Biochemist: The target is an N-acetylglutamate synthase-like GNAT family acetyltransferase from Oikeobacillus pervagus: MLKTIRKASEKDVDRIMKFLQEAKVSTADVDSQLHPFLLLESDNGEVLATLGIHMQEGKGLLRSLVISPCVEQYEVVALFREAFKFAVEERLEKIYLYTKLNSAVDFFHLLGFQKVDVDDSPSFVKSYKQFSEAILMEKSFSV

The starting antibody Fv has a heavy chain (HC) and a light chain (LC), each numbered sequentially: VH: QVQLVQSGAEVKKPGASVKVSCKASGYTFTKYRISWVRQAPGQGLEWMGVISVKAPPEYAQKLQGRVTMTTDTSTSTAYMELRSLRSDDTAVYYCARLTVFGMDVWGQGTTVTVSS VL: DIQMTQSPSSLSASVGDRVTITCRASEDIDFFLSWYQQKPGKAPKLLIYAATILHTGVPSRFSGSGSGTDFTLTISSLQPEDFATYYCQQELLGHTFGQGTKLEIK

Co-folded model of the target and the binder:
């Protein structure tokens, strides 16, 4: 199965919403603001993974990461690398993500993220914390 | 608590088929893939293919056309069928849960012996 | 196909030794490599994924390094339970295993 990564457009809204709903993930980021999404798609147009990027004040917050079981590790890495290219193109200084999984922390370290204190993060990033045990991670970009 | 339990040993003649089952428990079956790996006596590990509920299976090129992998979500069971058996298909056949972080849980193995 | 070549094919070592096993890919596989341990009569067990990350519950004496084409598994102080066969596996294009490295007690 051939898979491609691209930026979503407004014509993709319904497909993204359906995908997030099936995974029982919030659709608020899709229909309330023009937040960029990256899509991993099959060659027949099926959405296989999503990654949303909420941007404010030269910073980004990665949200709505949903991955179908058929997605390979290298495809997850490719999705994040496209997000990093997008962040550089948008001149973001830093991007953030939350994770509950300690096992994922080492993987995000490999991708260039580091743990950071939520209290030292931008206010909009703090406002997205949904779990007391969530770990905030940060990746910086050279300017 | 995550566990994969495979069907028992099989003895087959050349030209026959074998179907090995792999029953999963302790996790949400549809959220992960199942990979199949075999090991001939005294030899290394050989990847055979992978299946998920939502996508067509992917098979090792060497086995394309002789192998079929399926799932039954109602019983949380994966199946691997190998057709047109030859003596060099004698091996232990493993199923494993495949995550983006590798094959983290393995079944106990199923010995398949192909002899005249 | 991406071919994975392990070195050495076998080695003997004593408890307490530092042991190094290498794995070479026929083409660049970035960090998409895992290491597995297999004891006789048992299923393989995941040790390391993404070339360097220890799987949950794996003792810290195990470490992985490398990227691209050359990878290393290191056991810093060999224990009796570490005598086994070790396999690398690439996960970029298919899931090809190396031929294995048998680690025996000296």
């Amino acid at each position: 199965m051939l898979k491609t990564i691209r930026k979503a457009s407004e014509k993709d809204v319904d497909r993204i919403m359906k995908f997030l709903q099936e995974a029982k993930v919030s659709t608020a980021d899709v229909d309330s603001q023009l937040h960029p999404f990256l899509l991993l798609e099959s060659d027949n147009g099926e959405v296989l993974a999503t990654l949303g990027i909420h941007m404010q004040e030269g910073k980004g917050l990665l949200r709505s990461l949903v991955i179908s079981p058929c997605v390979e590790q290298y495809e997850v890495v490719a999705l994040f690398r496209e997000a990093f290219k997008f962040a550089v193109e948008e001149r973001l200084e830093k991007i953030y993500l939350y994770t509950k999984l300690n096992s994922a922390v080492d993987f995000f370290h490999l991708l260039g993220f580091q743990k950071v204190d939520v209290d030292d993060s931008p206010s909009f990033v703090k406002s997205y914390k949904q779990f007391s045990e969530a770990i905030l991670m940060e990746k910086s970009f050279s300017v | 608590q995550v566990q994969l339990v495979q069907s028992g040993a099989e003895v087959k003649k050349p030209g026959a088929s074998v179907k090995v089952s792999c029953k999963a428990s302790g996790y949400t079956f549809t959220k992960y893939r199942i990979s199949w790996v075999r090991q001939a006596p005294g030899q290394g590990l050989e990847w055979m293919g992978v299946i998920s509920v939502k996508a067509p299976p992917e098979y090792a090129q060497k086995l394309q056309g002789r192998v079929t992998m399926t799932t039954d979500t109602s019983t949380s069971t994966a199946y691997m069928e190998l057709r047109s058996l030859r003596s060099d298909d004698t091996a232990v056949y493993y199923c494993a849960r495949l995550t983006v972080f590798g094959m983290d849980v393995w079944g106990q193995g199923t010995t398949v012996t192909v002899s005249s | 196909d991406i071919q994975m070549t392990q070195s050495p094919s076998s080695l003997s070592a004593s408890v307490g030794d530092r042991v190094t096993i290498t794995c070479r890919a026929s083409e660049d596989i970035d960090f998409f490599l895992s290491w597995y341990q297999q004891k006789p009569g048992k299923a393989p067990k995941l040790l390391i994924y993404a070339a360097t990350i220890l799987h949950t519950g794996v003792p810290s004496r195990f470490s992985g390094s490398g990227s691209g084409t050359d990878f290393t598994l290191t056991i810093s102080s060999l224990q009796p339970e570490d005598f086994a066969t070790y396999y690398c596996q690439q996960e970029l294009l298919g899931h090809t295993f190396g031929q294995g490295t048998k680690l025996e007690i000296k």

Structural biologist: All structures and outcomes here are computed predictions, untested by experiment.

Biochemist: What does A to E at LC position 50 do?

Structural biologist: It ranks far worse than the start. The alanine only grazes target Q73 and L110, and the glutamate variant cannot be placed reliably. A longer, charged side chain may fit poorly beside that leucine.

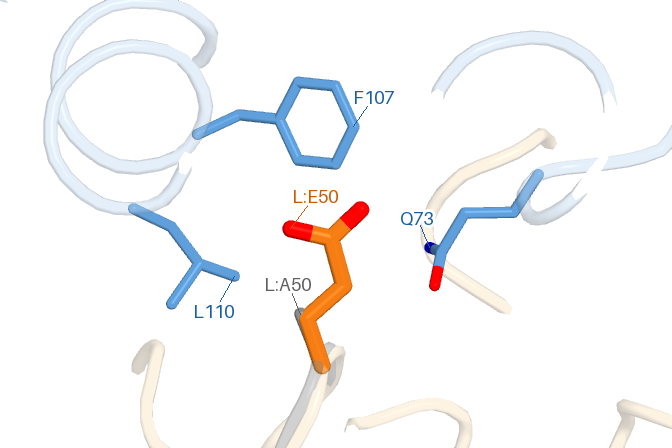
A to E at LC position 50, overlaid on the earlier pose, with the old side chain gray, the new one orange and target Q73, F107 and L110 blue. These views use one predicted model apiece and draw its polar contacts as dashes; the text follows the consensus of the predictions, so the two can differ.

Biochemist: And F to N at HC position 101?

Structural biologist: Predicted affinity is much lower. The phenylalanine rests against target F107, whereas asparagine just brushes target Q73. A small amide probably cannot replace the packing between two aromatic rings.

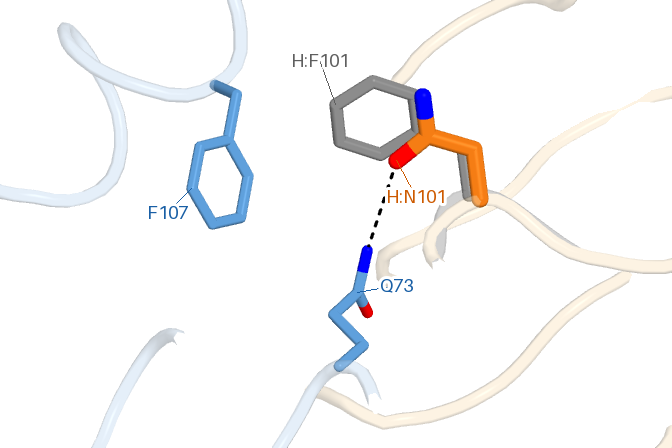
F to N at HC position 101, with target Q73 and F107.

Biochemist: How does I to Y at LC position 53 fare?

Structural biologist: It comes out far behind in the prediction. The isoleucine lies against D106, F107 and L110 on a target helix. Tyrosine yields no trustworthy pose, perhaps because its ring is too large for that spot.

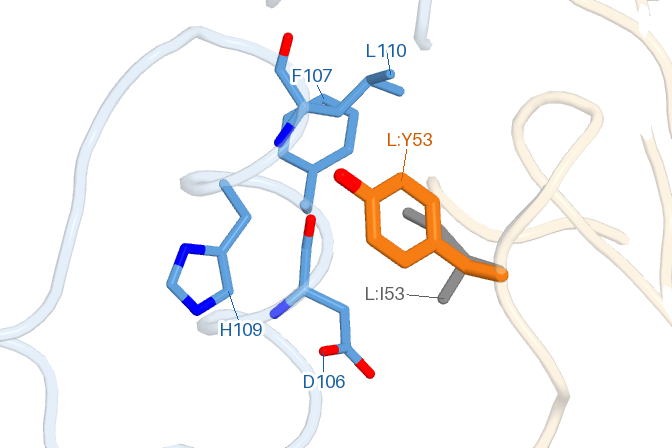
I to Y at LC position 53, overlaid on the earlier pose, with target D106, F107, H109 and L110.

Biochemist: The next step pairs V to A at HC position 100 with D to T at LC position 30.

Structural biologist: Together they are predicted to destabilize the complex severely. HC V100 packs against target Q73 and hydrogen-bonds to it through its backbone, while LC D30 forms a salt bridge with target R81. The variant's placement is uncertain. Less packing or the lost charge could be responsible, but this step cannot separate them.

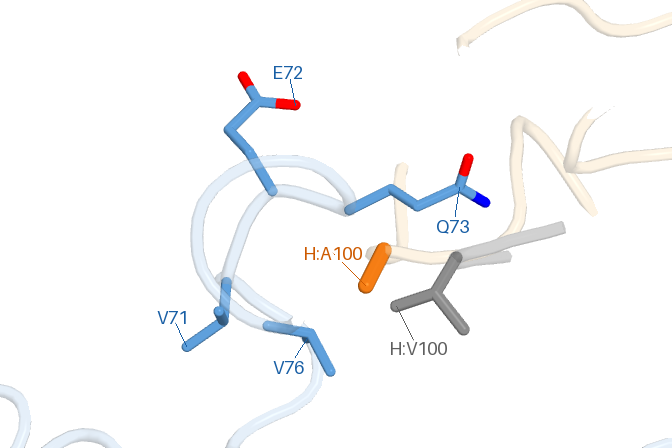
V to A at HC position 100, with target V71, E72, Q73 and V76.

Biochemist: What about V to P at HC position 100, alone?

Structural biologist: That ranks worse. Proline is modelled as keeping the backbone hydrogen bond and packing with target Q73, and it also reaches target V76, so the contacts do not explain the decline.

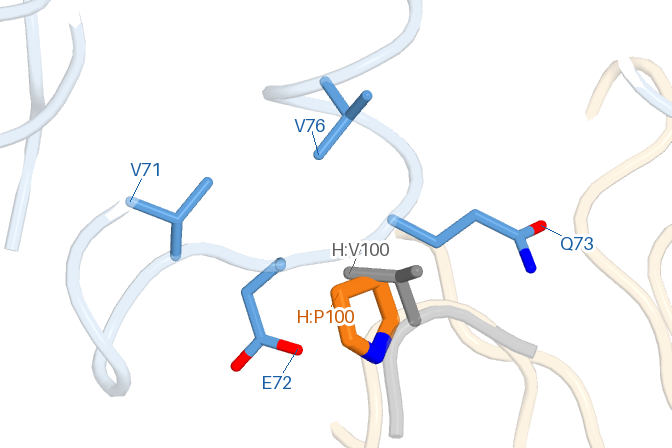
V to P at HC position 100, with target V71, E72, Q73 and V76.

Biochemist: And A to V at LC position 50?

Structural biologist: The modelled interface deteriorates sharply, leaving no dependable pose. Both a charged and a nonpolar replacement now fare badly, which suggests that the space beside target Q73 and L110 suits a small residue.

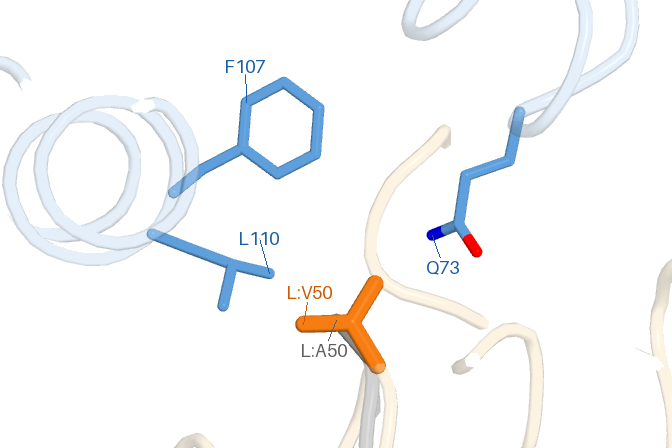
A to V at LC position 50, with target Q73, F107 and L110.

Biochemist: What happens with R to G at HC position 33?

Structural biologist: Predicted affinity is far lower. The arginine lies along target loop residues P69 and C70, hydrogen-bonds to the P69 backbone and makes a salt bridge with target E72. Glycine has no side chain to do any of this, plausibly why its complex cannot be modelled with confidence.

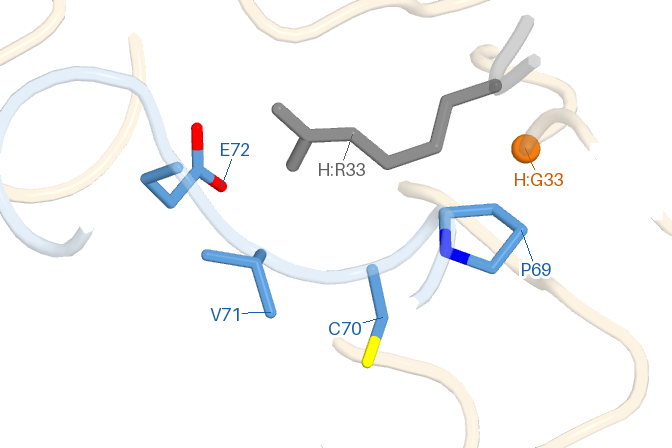
R to G at HC position 33, with target P69, C70, V71 and E72.

Biochemist: Now take F to W at LC position 31 with F to V at LC position 32.

Structural biologist: The pair ranks far worse, so the start remains the running best. LC F31 contacts target V77 and L110, and LC F32 contacts target Q73, Y74 and V77. Enlarging one residue while shrinking its neighbour may spoil the fit against these helices, but there is no reliable pose, and neither substitution can be singled out.

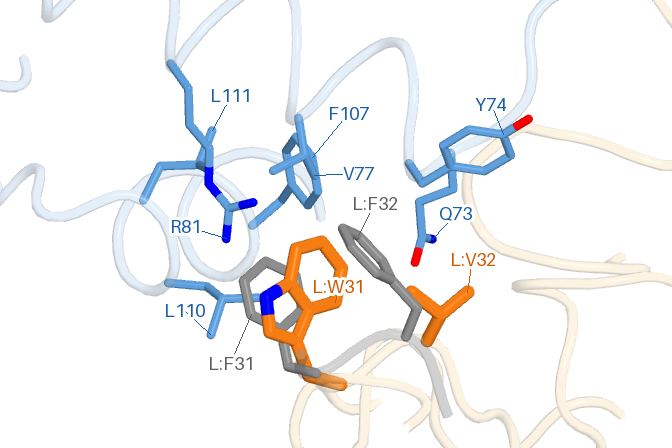
F to W at LC position 31 and F to V at LC position 32, with target residues including Q73, Y74, V77 and L110.

Biochemist: What does A to W at HC position 55 do?

Structural biologist: It comes out ahead in the prediction and becomes the running best. Alanine meets only target C70. Tryptophan spreads over target M1, L48, S68, P69 and C70 and hydrogen-bonds to target E46, which also gains a salt bridge with HC K54. The broad indole, with its hydrogen-bond donor, seems to suit this partly polar surface.

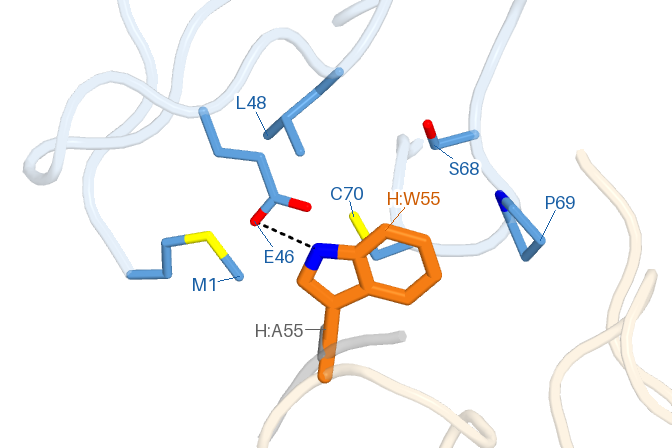
A to W at HC position 55, with target M1, E46, L48, S68, P69 and C70.

Biochemist: On that background, how does F to D at LC position 31 fare?

Structural biologist: It is predicted to destabilize the complex greatly. The ring sits against target V77 and L110, and the aspartate variant has no credible placement. A carboxylate is probably costly to bury against those nonpolar residues.

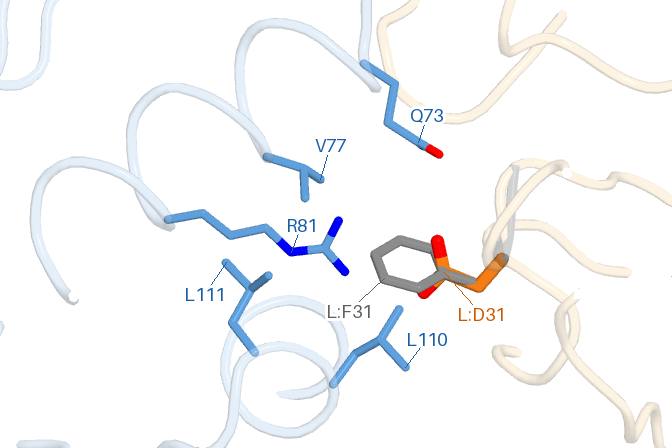
F to D at LC position 31, overlaid on the earlier pose, with target Q73, V77, R81, L110 and L111.

Biochemist: And F to I at LC position 32?

Structural biologist: The modelled interface improves, and this substitution joins HC W55 in the running best. Isoleucine keeps the contacts with target Q73 and Y74 but gives up target V77, and HC V100 stops packing against target Q73. Those losses do not explain the gain, though a ring is evidently unnecessary here.

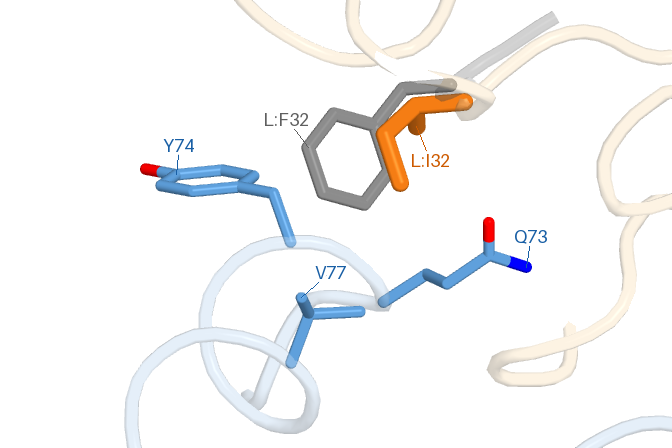
F to I at LC position 32, with target Q73, Y74 and V77.

Biochemist: What about F to L at LC position 31?

Structural biologist: It ranks far worse than the running best. Leucine still touches target L110 but no longer packs against target V77. Being hydrophobic appears insufficient: the position may need phenylalanine's shape and reach to span both helices.

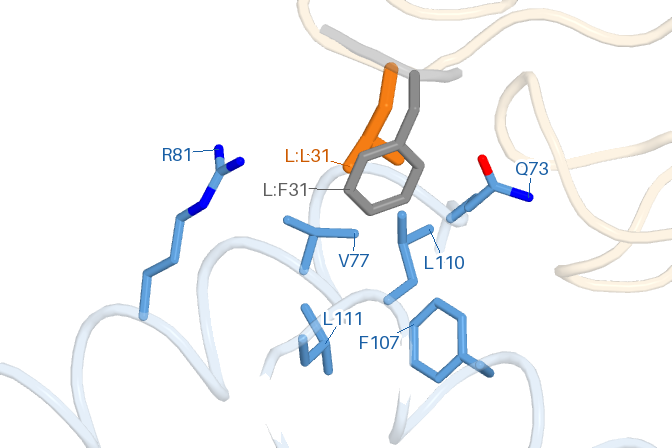
F to L at LC position 31, with target residues including V77, F107 and L110.

Biochemist: The next step is E to Y at LC position 91.

Structural biologist: Predicted affinity is much lower. The glutamate only skims target Y74, whereas tyrosine packs against and hydrogen-bonds to target Q73, and HC V100 regains its packing there. These added contacts leave the drop unexplained.

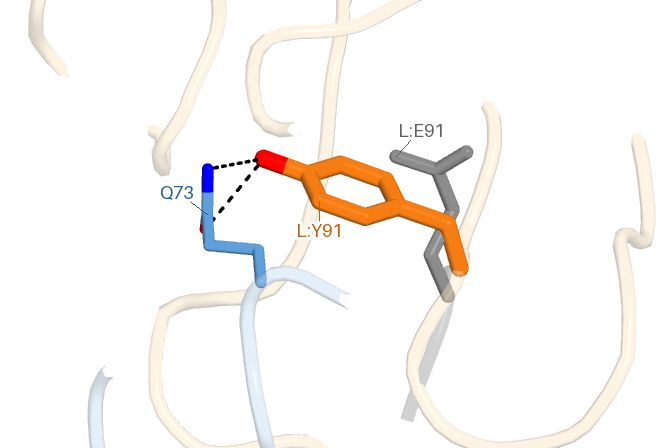
E to Y at LC position 91, with target Q73.

Biochemist: And R to Y at HC position 33?

Structural biologist: The modelled interface deteriorates badly. Tyrosine hydrogen-bonds to target K3 and the backbone of target C70, and leans on C70 and E72, but arginine's salt bridge and its bond to target P69 are gone. The pose shifts, and HC W55 loses its hydrogen bond to target E46 and its packing with target S68 and P69. The arginine may therefore help position the tryptophan too.

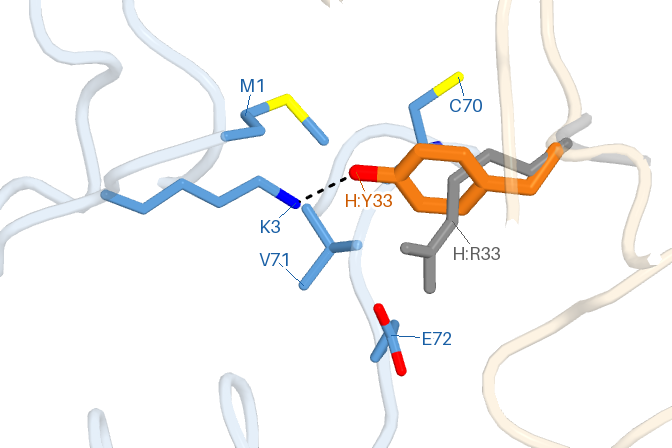
R to Y at HC position 33, the old binder overlaid on the new pose, with target M1, K3, C70, V71 and E72.

Biochemist: Now take L to K at HC position 98 with V to I at HC position 100.

Structural biologist: The pair ranks better, and both enter the running best. The leucine has no consistent target contact, while lysine forms a salt bridge with target E72. Isoleucine keeps the backbone hydrogen bond to target Q73 and adds packing against Q73 and V76. Either substitution could drive the gain, which comes even though LC E91 now lies near the like-charged target E72.

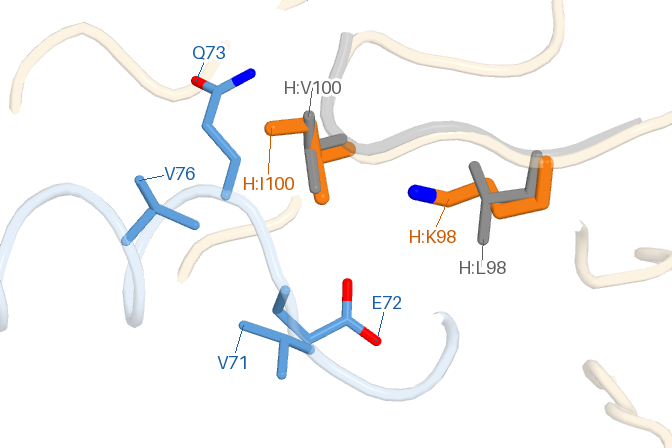
L to K at HC position 98 and V to I at HC position 100, with target V71, E72, Q73 and V76.

Biochemist: What does L to N at LC position 92 do?

Structural biologist: Predicted affinity is about unchanged, so the running best keeps leucine. Packing against target Y74 fades to a glancing touch, while LC F31 picks up target F107. Either the leucine contributes little or the new contact compensates.

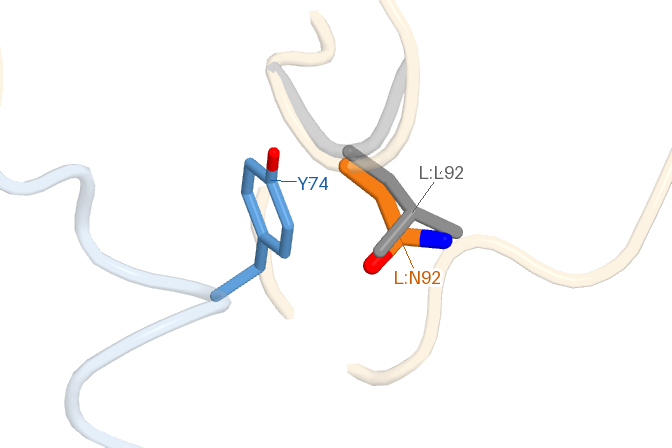
L to N at LC position 92, with target Y74.

Biochemist: And E to R at LC position 91?

Structural biologist: It comes out far behind in the prediction. Arginine turns the like-charge encounter with target E72 into a salt bridge, so the contacts do not account for the result. Since tyrosine also fares badly, larger side chains may be hard to accommodate here.

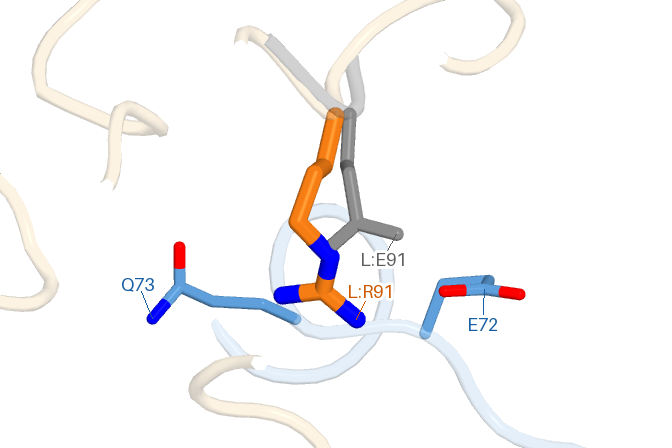
E to R at LC position 91, with target E72 and Q73.

Biochemist: Which design is best overall?

Structural biologist: The one carrying HC W55, K98 and I100 with LC I32. It ranks far better than the start, and its interface is predicted with confidence: VH: QVQLVQSGAEVKKPGASVKVSCKASGYTFTKYRISWVRQAPGQGLEWMGVISVKWPPEYAQKLQGRVTMTTDTSTSTAYMELRSLRSDDTAVYYCARKTIFGMDVWGQGTTVTVSS VL: DIQMTQSPSSLSASVGDRVTITCRASEDIDFILSWYQQKPGKAPKLLIYAATILHTGVPSRFSGSGSGTDFTLTISSLQPEDFATYYCQQELLGHTFGQGTKLEIK

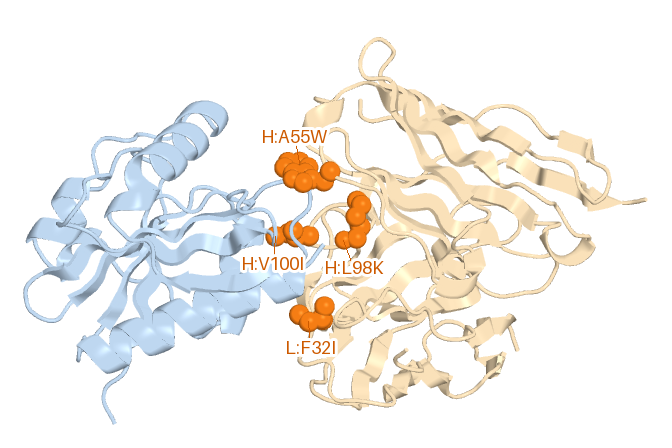
The whole final complex, with the target pale blue, the binder pale orange and side chains that differ from the start as orange spheres.

Biochemist: So what does this target want from a binder?

Structural biologist: Around the target loop from S68 to E72, the predictions favor arginine at HC position 33 and a broad tryptophan at HC position 55, which joins HC K54 in engaging target E46. They also favor, as a pair, lysine at HC position 98 facing target E72 and isoleucine at HC position 100 against target Q73 and V76.

Along the target helices, they favor nonpolar side chains of particular shapes: HC F101 on target F107, LC F31 across target V77 and L110, LC I53 by target F107 and L110, and LC I32 on target Q73 and Y74. LC D30 keeps its salt bridge with target R81, though its separate contribution is unknown, and LC position 92 tolerates asparagine.

The predictions argue against enlarging LC A50 or I53, putting leucine or aspartate in place of LC F31, removing the HC F101 ring, giving up HC R33, or placing proline at HC position 100. They also favor keeping LC E91 over tyrosine or arginine, however attractive the new contacts look.